The target is the preprotein translocase subunit SecB from Pseudomonadaceae.

Target sequence: MTNHPIQLLNVLVDELNITVHDRVNFAGADYPKTFDYSVGRTEFDEASKIIAVKVIVSIKPEDPERIDRPFSMTVAVAAQFVVDTEVFPMDKLEQWANHNAPIVILPYVREQAYSLSVRAGFDPIILPLVEVPTIKIQKP

Starting nanobody, numbered sequentially along the chain: QVQLVESGGGLVQPRGSLRLSCAASGFILNIGSMSWYRQAPGKEREMVSTIILKLGTTNYSDSVKGRFTISRDNAKNTVYLHMNSLKPEDTAVYYCNAFYGFDSPWGQGTQVTVSS

Modelled complex:
């Protein structure tokens, strides 16, 4: 097994937030479980060979004036990746950062969403797996 | 609030030495990277040295390799640039830049002048 030319340097939580609206009227009831998902990234830093990527997942009321779910939640996790620029095809870095890096980060987000929902007294939230395109790594 | 403050600049004779300091407040210099850049009058800002804080990996531009050393003191939350064998071409404003998480703050800079 060969290491990937892009390695995870660190993982930082930017936000862990859960707000309980109603534990009683939604216990065991159906409610919308839709997630807003967004990805951000920095430009590649030539000096350090680092790029940062952030994943934000949230559950929010669709109408902020109506309580249509038992809780609201936001989980934001940022990660820094160090790139071996002699091995990784740099013209593919933007695609990798937009599509593949979130897959590396999502398990950290998924675990926090699970833990927050359980700690708030609800059935656990399990974020779904997502499909991504494959980027082939050029070997010397 | 995250702040970087450089110090240690000044006037020095050729072949002299200086130590620049970059002190961080509002975060701990323990993740990401710290870089020194410099900008001479009429020129673009250029990288001088970088350290990846967790790994300790350092990098230097060719123009300073062998003469400058980047280091850190975790107890003081500070990164240093040790400059030896200074040349008139090293005259510039020196800036520190951190890259941690999603943020990339800059200091205000410190002037280094190497007299001829």
């Amino acid at each position: 097994m060969t290491n990937h030319p892009i390695q995870l340097l660190n993982v930082l939580v930017d936000e862990l937030n859960i707000t309980v609206h109603d534990r009683v009227n939604f216990a065991g009831a159906d409610y919308p479980k839709t997630f807003d998902y967004s990805v951000g990234r920095t430009e590649f830093d030539e000096a350090s060979k680092i790029i940062a990527v952030k994943v934000i997942v949230s559950i929010k009321p669709e109408d902020p004036e109506r309580i249509d779910r038992p809780f609201s939640m936001t989980v934001a996790v940022a990660a820094q990746f160090v790139v071996d620029t002699e091995v990784f095809p740099m013209d593919k870095l933007e695609q990798w950062a937009n599509h593949n890096a979130p897959i590396v980060i999502l398990p950290y987000v998924r675990e926090q969403a699970y833990s927050l929902s359980v700690r708030a007294g609800f059935d656990p939230i399990i974020l779904p797996l997502v499909e991504v395109p494959t980027i082939k790594i050029q070997k010397p | 609030q995250v702040q970087l403050v450089e110090s240690g600049g000044g006037l020095v004779q050729p072949r002299g030495s200086l130590r620049l300091s970059c002190a961080a407040s509002g975060f701990i210099l323990n993740i990401g990277s710290m870089s020194w850049y410099r900008q001479a009058p009429g020129k673009e800002r250029e990288m001088v040295s970088t350290i990846i804080l967790k790994l300790g990996t350092t990098n230097y531009s060719d123009s300073v390799k062998g003469r400058f050393t980047i280091s850190r003191d975790n107890a003081k939350n500070t990164v240093y640039l040790h400059m030896n064998s200074l040349k008139p071409e090293d005259t510039a404003v020196y800036y520190c830049n951190a890259f941690y998480g999603f943020d990339s703050p800059w200091g205000q800079g410190t002037q280094v002048t190497v007299s001829s």

Every structure and outcome here comes from prediction, and none from an experiment.

The first design is G32N/S33H, in CDR1. The binder's Gly32 only grazes target Asn10 and Gln80, and its Ser33 grazes Ser48 and Ile50. Given this pair, the binder is predicted to bind much worse. No reliable complex emerges, perhaps because these small residues lie too close to the target to be enlarged.

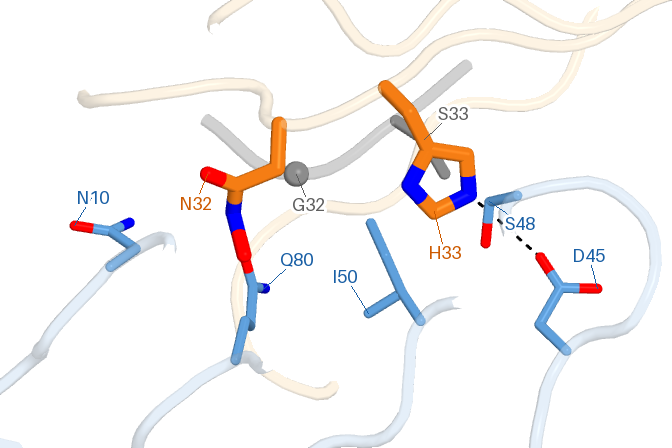
G32N/S33H with target Asn10, Ser48, Ile50 and Gln80, showing old side chains in gray, new ones in orange and the target in blue. Throughout, dashed lines are the polar contacts of just the one model drawn; only those that persist from model to model count as bonds in the text.

Next, again from the starting sequence, comes T50K/F102P. Thr50 in CDR2 rests on the target's Ala47 and Ser48, while Phe102 in CDR3 covers target Gly40 to Thr42 and Ala52 to Lys54. For predicted binding, the pair is severely detrimental. The binder has no dependable placement; either a long charged side chain or the loss of the broad ring could be responsible.

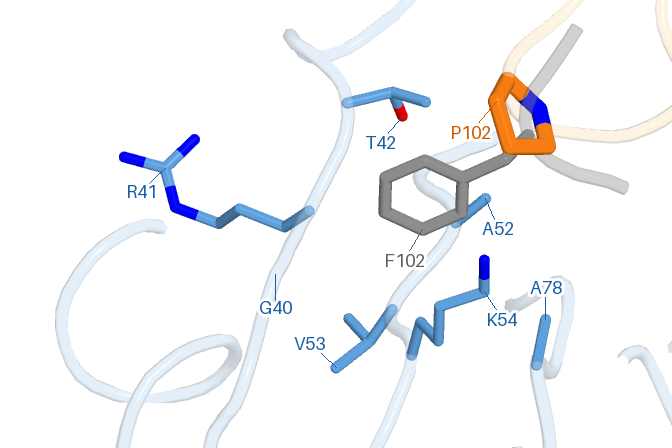
F102P with target Gly40 to Thr42 and Ala52 to Lys54.

In I31M/F99D, the outgoing Ile31 touches target Leu12. Phe99 lies against target Thr42, Asp45, Ile50 and Ala52, and its backbone hydrogen-bonds to Gln80. With these replacements, the modelled interaction is badly undermined. No trustworthy pose results. I suspect the carboxylate placed near target Asp45, though the methionine may contribute.

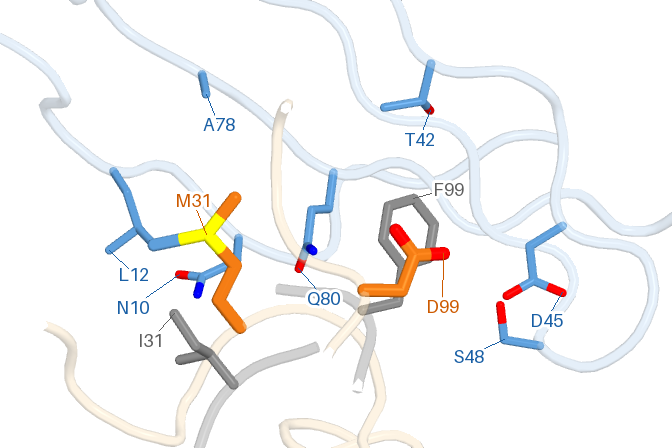
I31M/F99D with target Leu12, Thr42, Asp45 and Gln80.

I31M/S33K/S35G/I52F alters Ile31, on target Leu12, and Ile52, on target Leu9, along with two serines that skim the target around Ala47, Ser48 and Ile50. This binder is predicted to engage far less tightly than the template, still the starting design. Its position is unresolved. Crowding by lysine or phenylalanine is plausible, but the replacements cannot be separated.

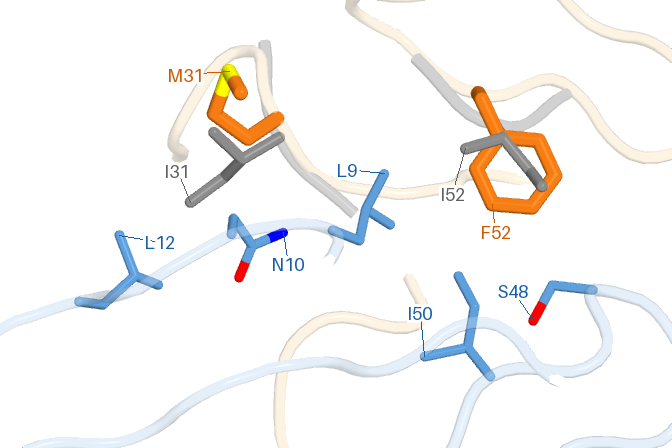
I31M and I52F, laid onto the template's pose, with target Leu9, Leu12 and Ile50.

I52V/Y100V shortens Ile52, which contacts target Leu9, and Tyr100, which brushes target Gln80. The predicted consequence is strengthened binding, and this design becomes the template. Val52 keeps Leu9 and adds the target's Ser48 and Ile50, while Val100 lightly touches Leu12 and Gln80. The binder's Asn59 also gains a hydrogen bond to the backbone of target Ala47. The smaller side chains may let CDR2 settle closer, though neither can be credited alone.

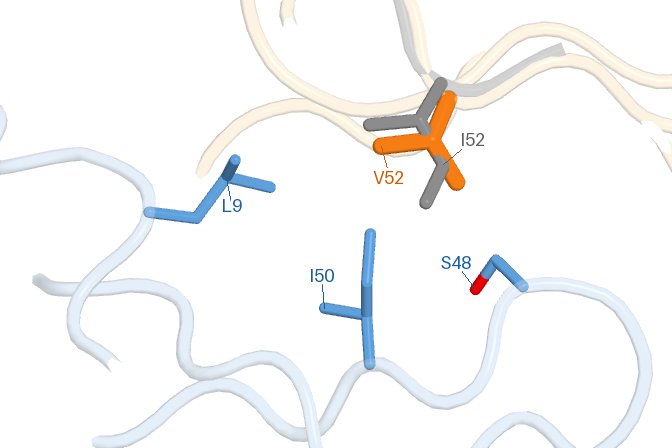
I52V with target Leu9, Ser48 and Ile50.

N30G/K54G/F99N/F102L involves Asn30, which has no lasting contact, the binder's Lys54, which grazes target Leu9, and both CDR3 phenylalanines. Phe99 lies on the patch around target Ile50, and Phe102 on its neighbor, now including Ala78. Should the binder carry this set, its predicted affinity will fall sharply. No convincing complex forms, possibly because both rings go while added glycines loosen the loops.

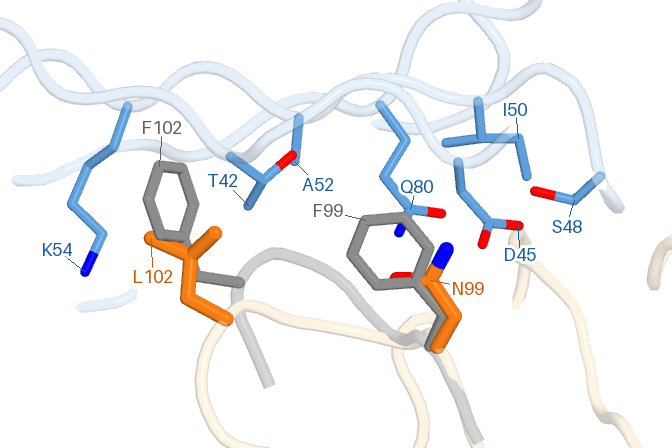
F99N and F102L, laid onto the template's pose, with target Thr42, Asp45, Ile50 and Ala52.

I31N/F102D replaces Ile31, now against target Asn10 and Leu12, and Phe102, spread over the target strands around Ala52 and Ala78. A binder given these is expected to bind much worse. The prediction finds no secure arrangement. Both sites lose hydrophobic packing, and burying an aspartate against alanines would be costly.

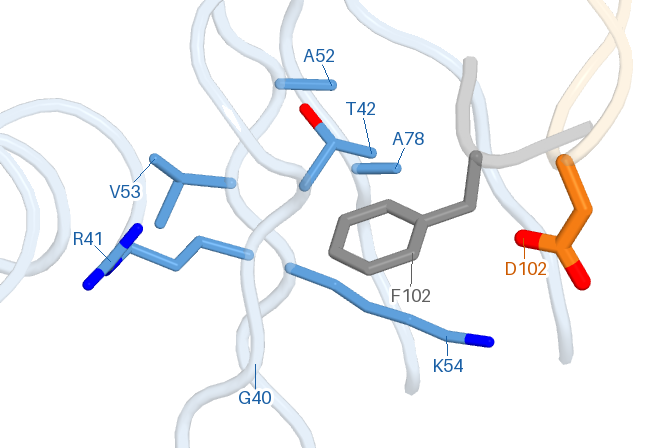
F102D with target Arg41, Thr42, Ala52, Lys54 and Ala78.

F102M changes only the ring that covers target Gly40, Arg41, Thr42, Ala52, Val53, Lys54 and Ala78. For predicted binding, the replacement is beneficial, and it joins I52V/Y100V in the template. Met102 retains all these partners except Gly40. The contacts alone don't explain the gain, but a flexible hydrophobic chain may follow this surface better than a rigid ring.

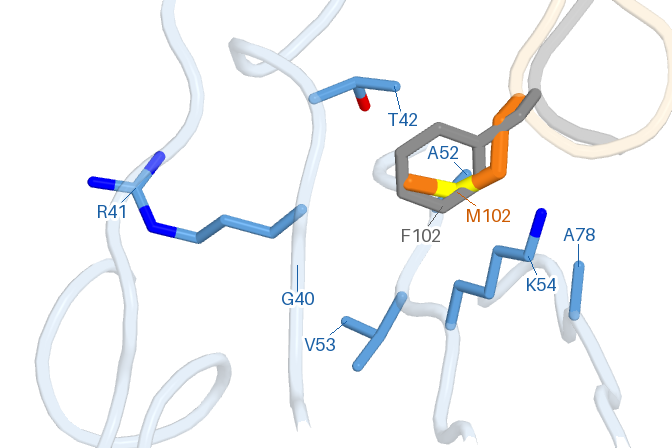
F102M with target Arg41, Thr42, Ala52, Val53, Lys54 and Ala78.

F99N, by itself, removes the ring lying on target Thr42, Asp45, Ile50 and Ala52. Due to this replacement, the computed interaction is greatly undermined. Asn99 hydrogen-bonds to Asp45 and keeps the backbone bond to Gln80, and the binder's Lys54 bonds to the backbone of target Leu9. But the ring's packing is gone, and the binder's Val52 leaves target Ile50. Hydrogen bonds apparently cannot pay for that buried surface.

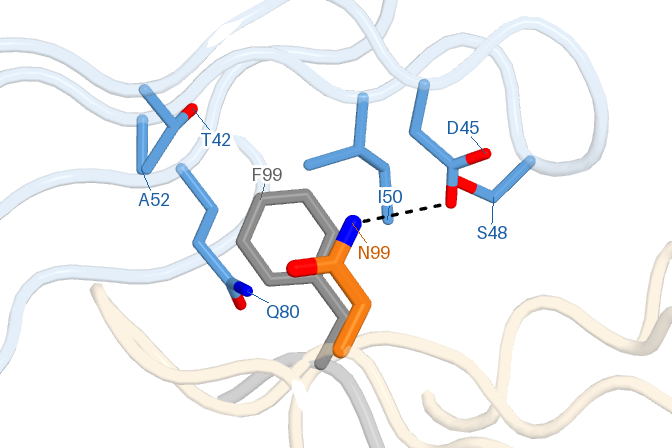
F99N with target Thr42, Asp45, Ile50, Ala52 and Gln80.

F99R puts a positive charge in place of the same ring, beside target Asp45. The binder bearing it is predicted to engage less tightly than the template does. Arg99 leans on Asp45 and forms a salt bridge with it, yet gives up Thr42, Ile50 and Ala52. The binder's Lys54 again bonds to Leu9, but its Val52 loses Ile50 and its Gly101 loses a backbone bond to Gln80. Charge complementarity seems a poor trade for covering this patch.

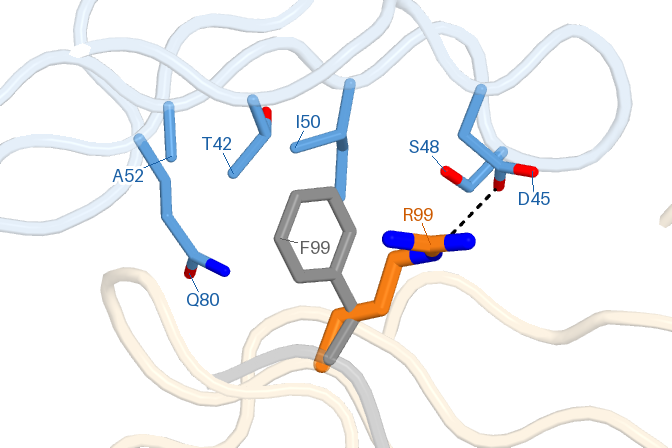
F99R with target Thr42, Asp45, Ile50, Ala52 and Gln80.

K54I changes the binder's lysine that rests against target Leu9. The expected consequence is weakened binding. Ile54 still touches Leu9, so the contacts offer little explanation. Isoleucine does lack the amine that can reach the Leu9 backbone in some models, including the starting one.

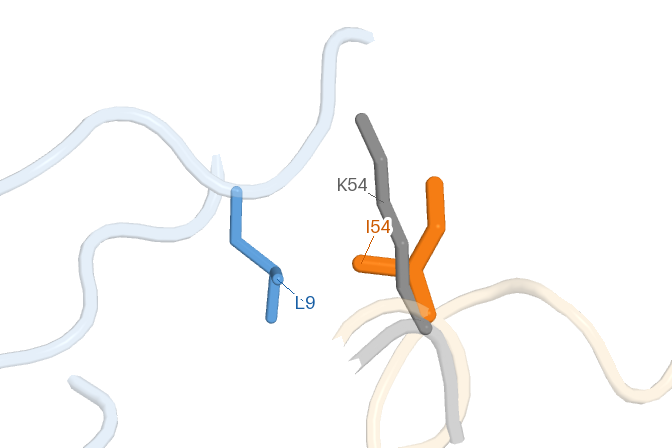
K54I with target Leu9.

T50P/K54M/L55M/N59S reworks CDR2. Thr50 meets target Ala47 and Ser48, Lys54 meets Leu9, Leu55 meets Leu9 and Val82, and Asn59 bonds to the Ala47 backbone. Should the binder carry these replacements, its modelled affinity will drop steeply. It cannot be placed with any certainty. Proline may distort the strand leading into the loop, though any of the others could share the blame.

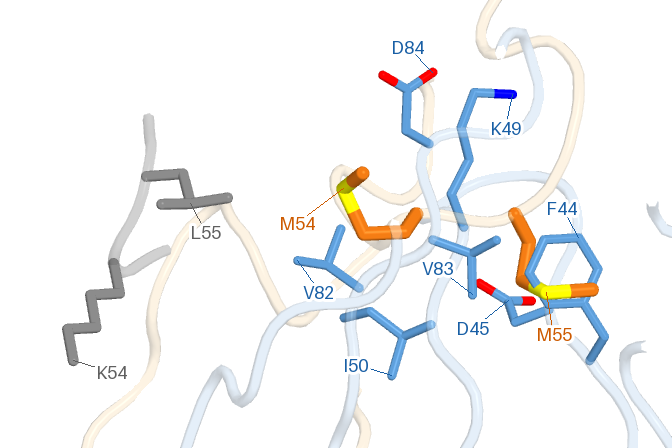
K54M and L55M, laid onto the template's pose, with target Ile50, Val82 and Asp84.

F99V substitutes a small hydrophobic residue for the ring on target Thr42, Asp45, Ile50 and Ala52. Given valine here, the binder is predicted to bind worse. Val99 reaches only Asp45 and lacks the backbone bond to Gln80. Elsewhere the binder shifts: its Asn30 takes over target Leu12 from Ile31, its Lys54 bonds to Leu9 and Asn10, and its Val52 and Asn59 lose Ile50 and Ala47 respectively. Hydrophobicity without the ring's breadth appears insufficient.

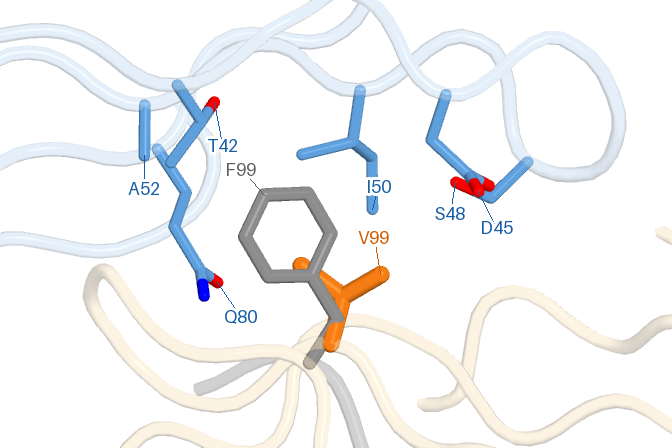
F99V with target Thr42, Asp45, Ile50, Ala52 and Gln80.

G32D adds a side chain where the binder's glycine just skirts target Asn10, Ile50 and Gln80. For predicted binding, this is highly detrimental. No credible pose remains. As with the earlier asparagine, there may be no room, or the loop may need a backbone conformation that glycine adopts most easily.

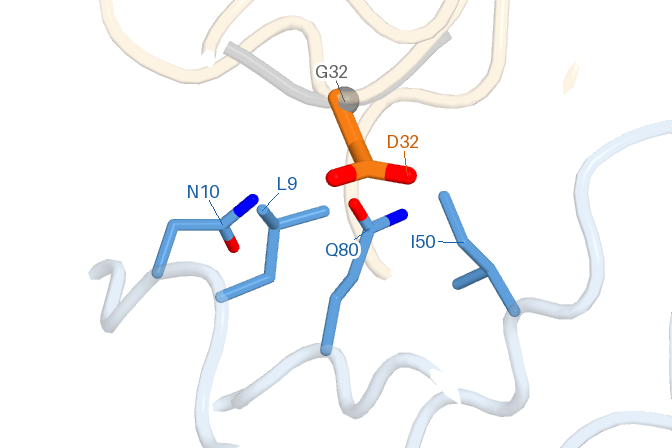
G32D, laid onto the template's pose, with target Asn10, Ile50 and Gln80.

I31W/G32L/V100N/G101W touches both CDR1 and CDR3. Ile31 lies on target Asn10 and Leu12, Gly32 and Val100 pass close to target Gln80, and Gly101 bonds to that glutamine through its backbone. With this set, the predicted interaction is severely undermined. The complex is left undefined, plausibly because bulky residues replace glycines where the binder's main chain approaches the target.

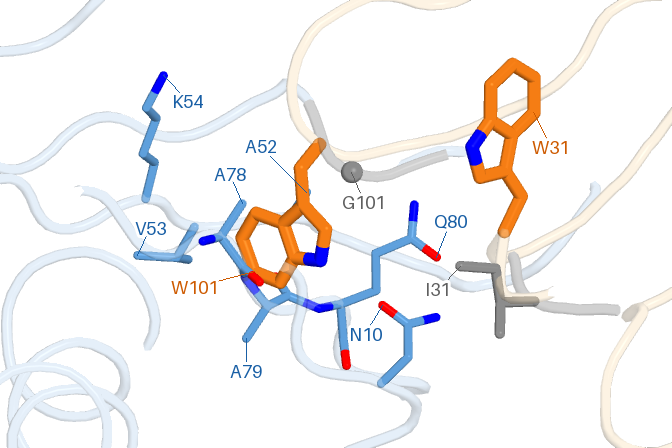
I31W and G101W, laid onto the template's pose, with target Asn10, Ala78 and Gln80.

K54F offers an aromatic ring in place of the binder's lysine on target Leu9. This binder is expected to engage less tightly than the template does. Phe54 makes no persistent contact with the target. Taken with the isoleucine, this suggests that the site prefers lysine's flexible chain and polar tip to added hydrophobic bulk.

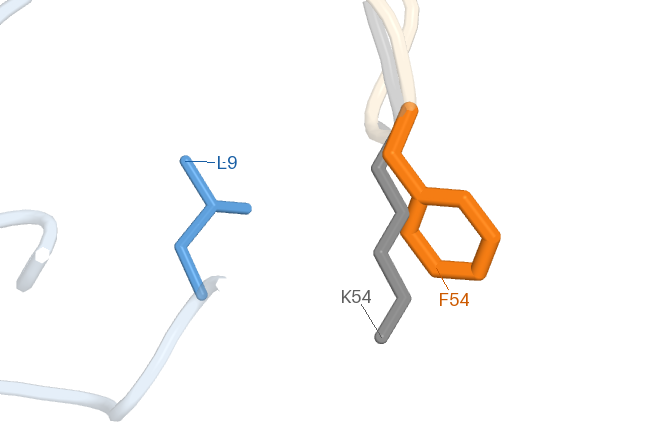
K54F with target Leu9.

S33Y enlarges the serine that lightly touches target Ser48 and Ile50. The computed consequence is greatly weakened binding. No well-defined complex is found. Histidine and lysine here gave the same result in combinations, and this lone replacement supports the inference that the space suits only a small residue.

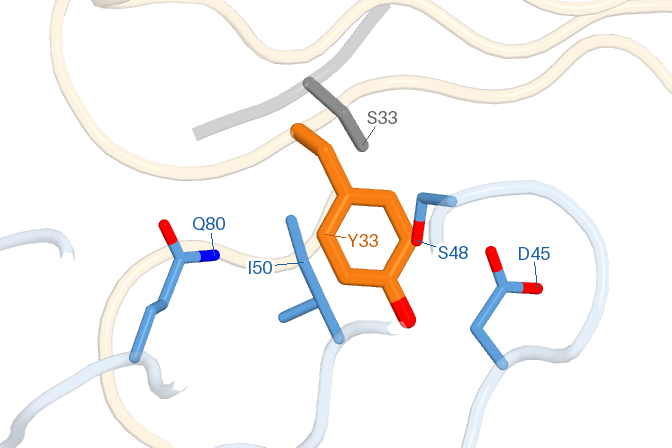
S33Y with target Asp45, Ser48, Ile50 and Gln80.

L53F/V100Y/D103L/S104K restores the original tyrosine at position 100, where valine grazes target Leu12 and Gln80. The binder's Leu53, Asp103 and Ser104 have no regular target partners. Should the binder carry this set, its predicted affinity will rise, and the design becomes the template. Tyr100 now rests on Leu12, and Lys104 lies against target Asp45 and forms a salt bridge with it. Phe53 and Leu103 make no lasting contact, and the Val52 contact with target Ile50 and the Asn59 bond to Ala47 are lost. The salt bridge, gained with Phe99 still in place, is an attractive explanation, but no design isolates it.

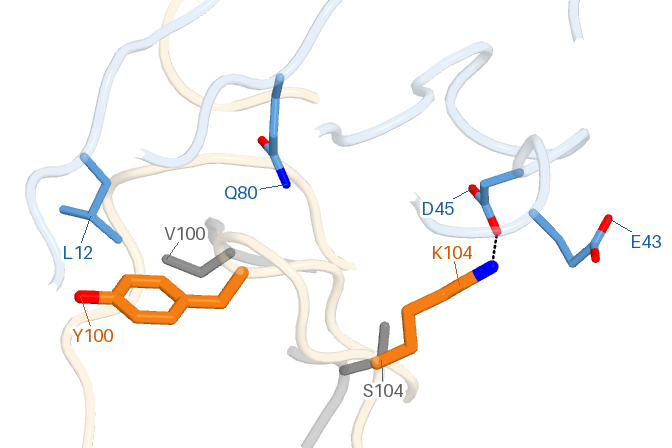
V100Y and S104K with target Leu12, Glu43, Asp45 and Gln80.

That design is the best of the run. It differs from the start by I52V/L53F/F102M/D103L/S104K, is predicted to bind far better, and has a confidently modelled interface.

Final sequence: QVQLVESGGGLVQPRGSLRLSCAASGFILNIGSMSWYRQAPGKEREMVSTIVFKLGTTNYSDSVKGRFTISRDNAKNTVYLHMNSLKPEDTAVYYCNAFYGMLKPWGQGTQVTVSS

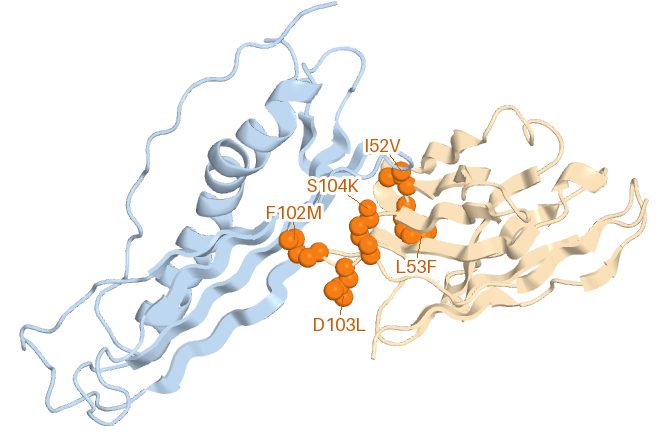
The whole final complex, with the target pale blue, the binder pale orange and side chains that differ from the start as orange spheres.

The predictions favor a binder that lays hydrophobic CDR3 side chains across the target's strands. Position 99 wants phenylalanine, covering target Thr42, Asp45, Ile50 and Ala52; asparagine, arginine and valine all fall short. Position 102 does better with methionine than phenylalanine on the patch around target Ala52 and Ala78. The backbones of Phe99 and Gly101 hold target Gln80. Around this core, the best model has Ile31 and Tyr100 on target Leu12, Leu55 on Leu9 and Val82, and compact Thr50 and Val52 against the loop at Ala47 and Ser48. Target Asp45 seems best met by a lysine at binder position 104, which spares the ring at 99.

The predictions argue against enlarging the binder's Gly32 or Ser33, and against trading its Lys54 for isoleucine or phenylalanine. With less certainty, since they appear only in combinations, they also disfavor proline or aspartate at 102 and bulk at 101.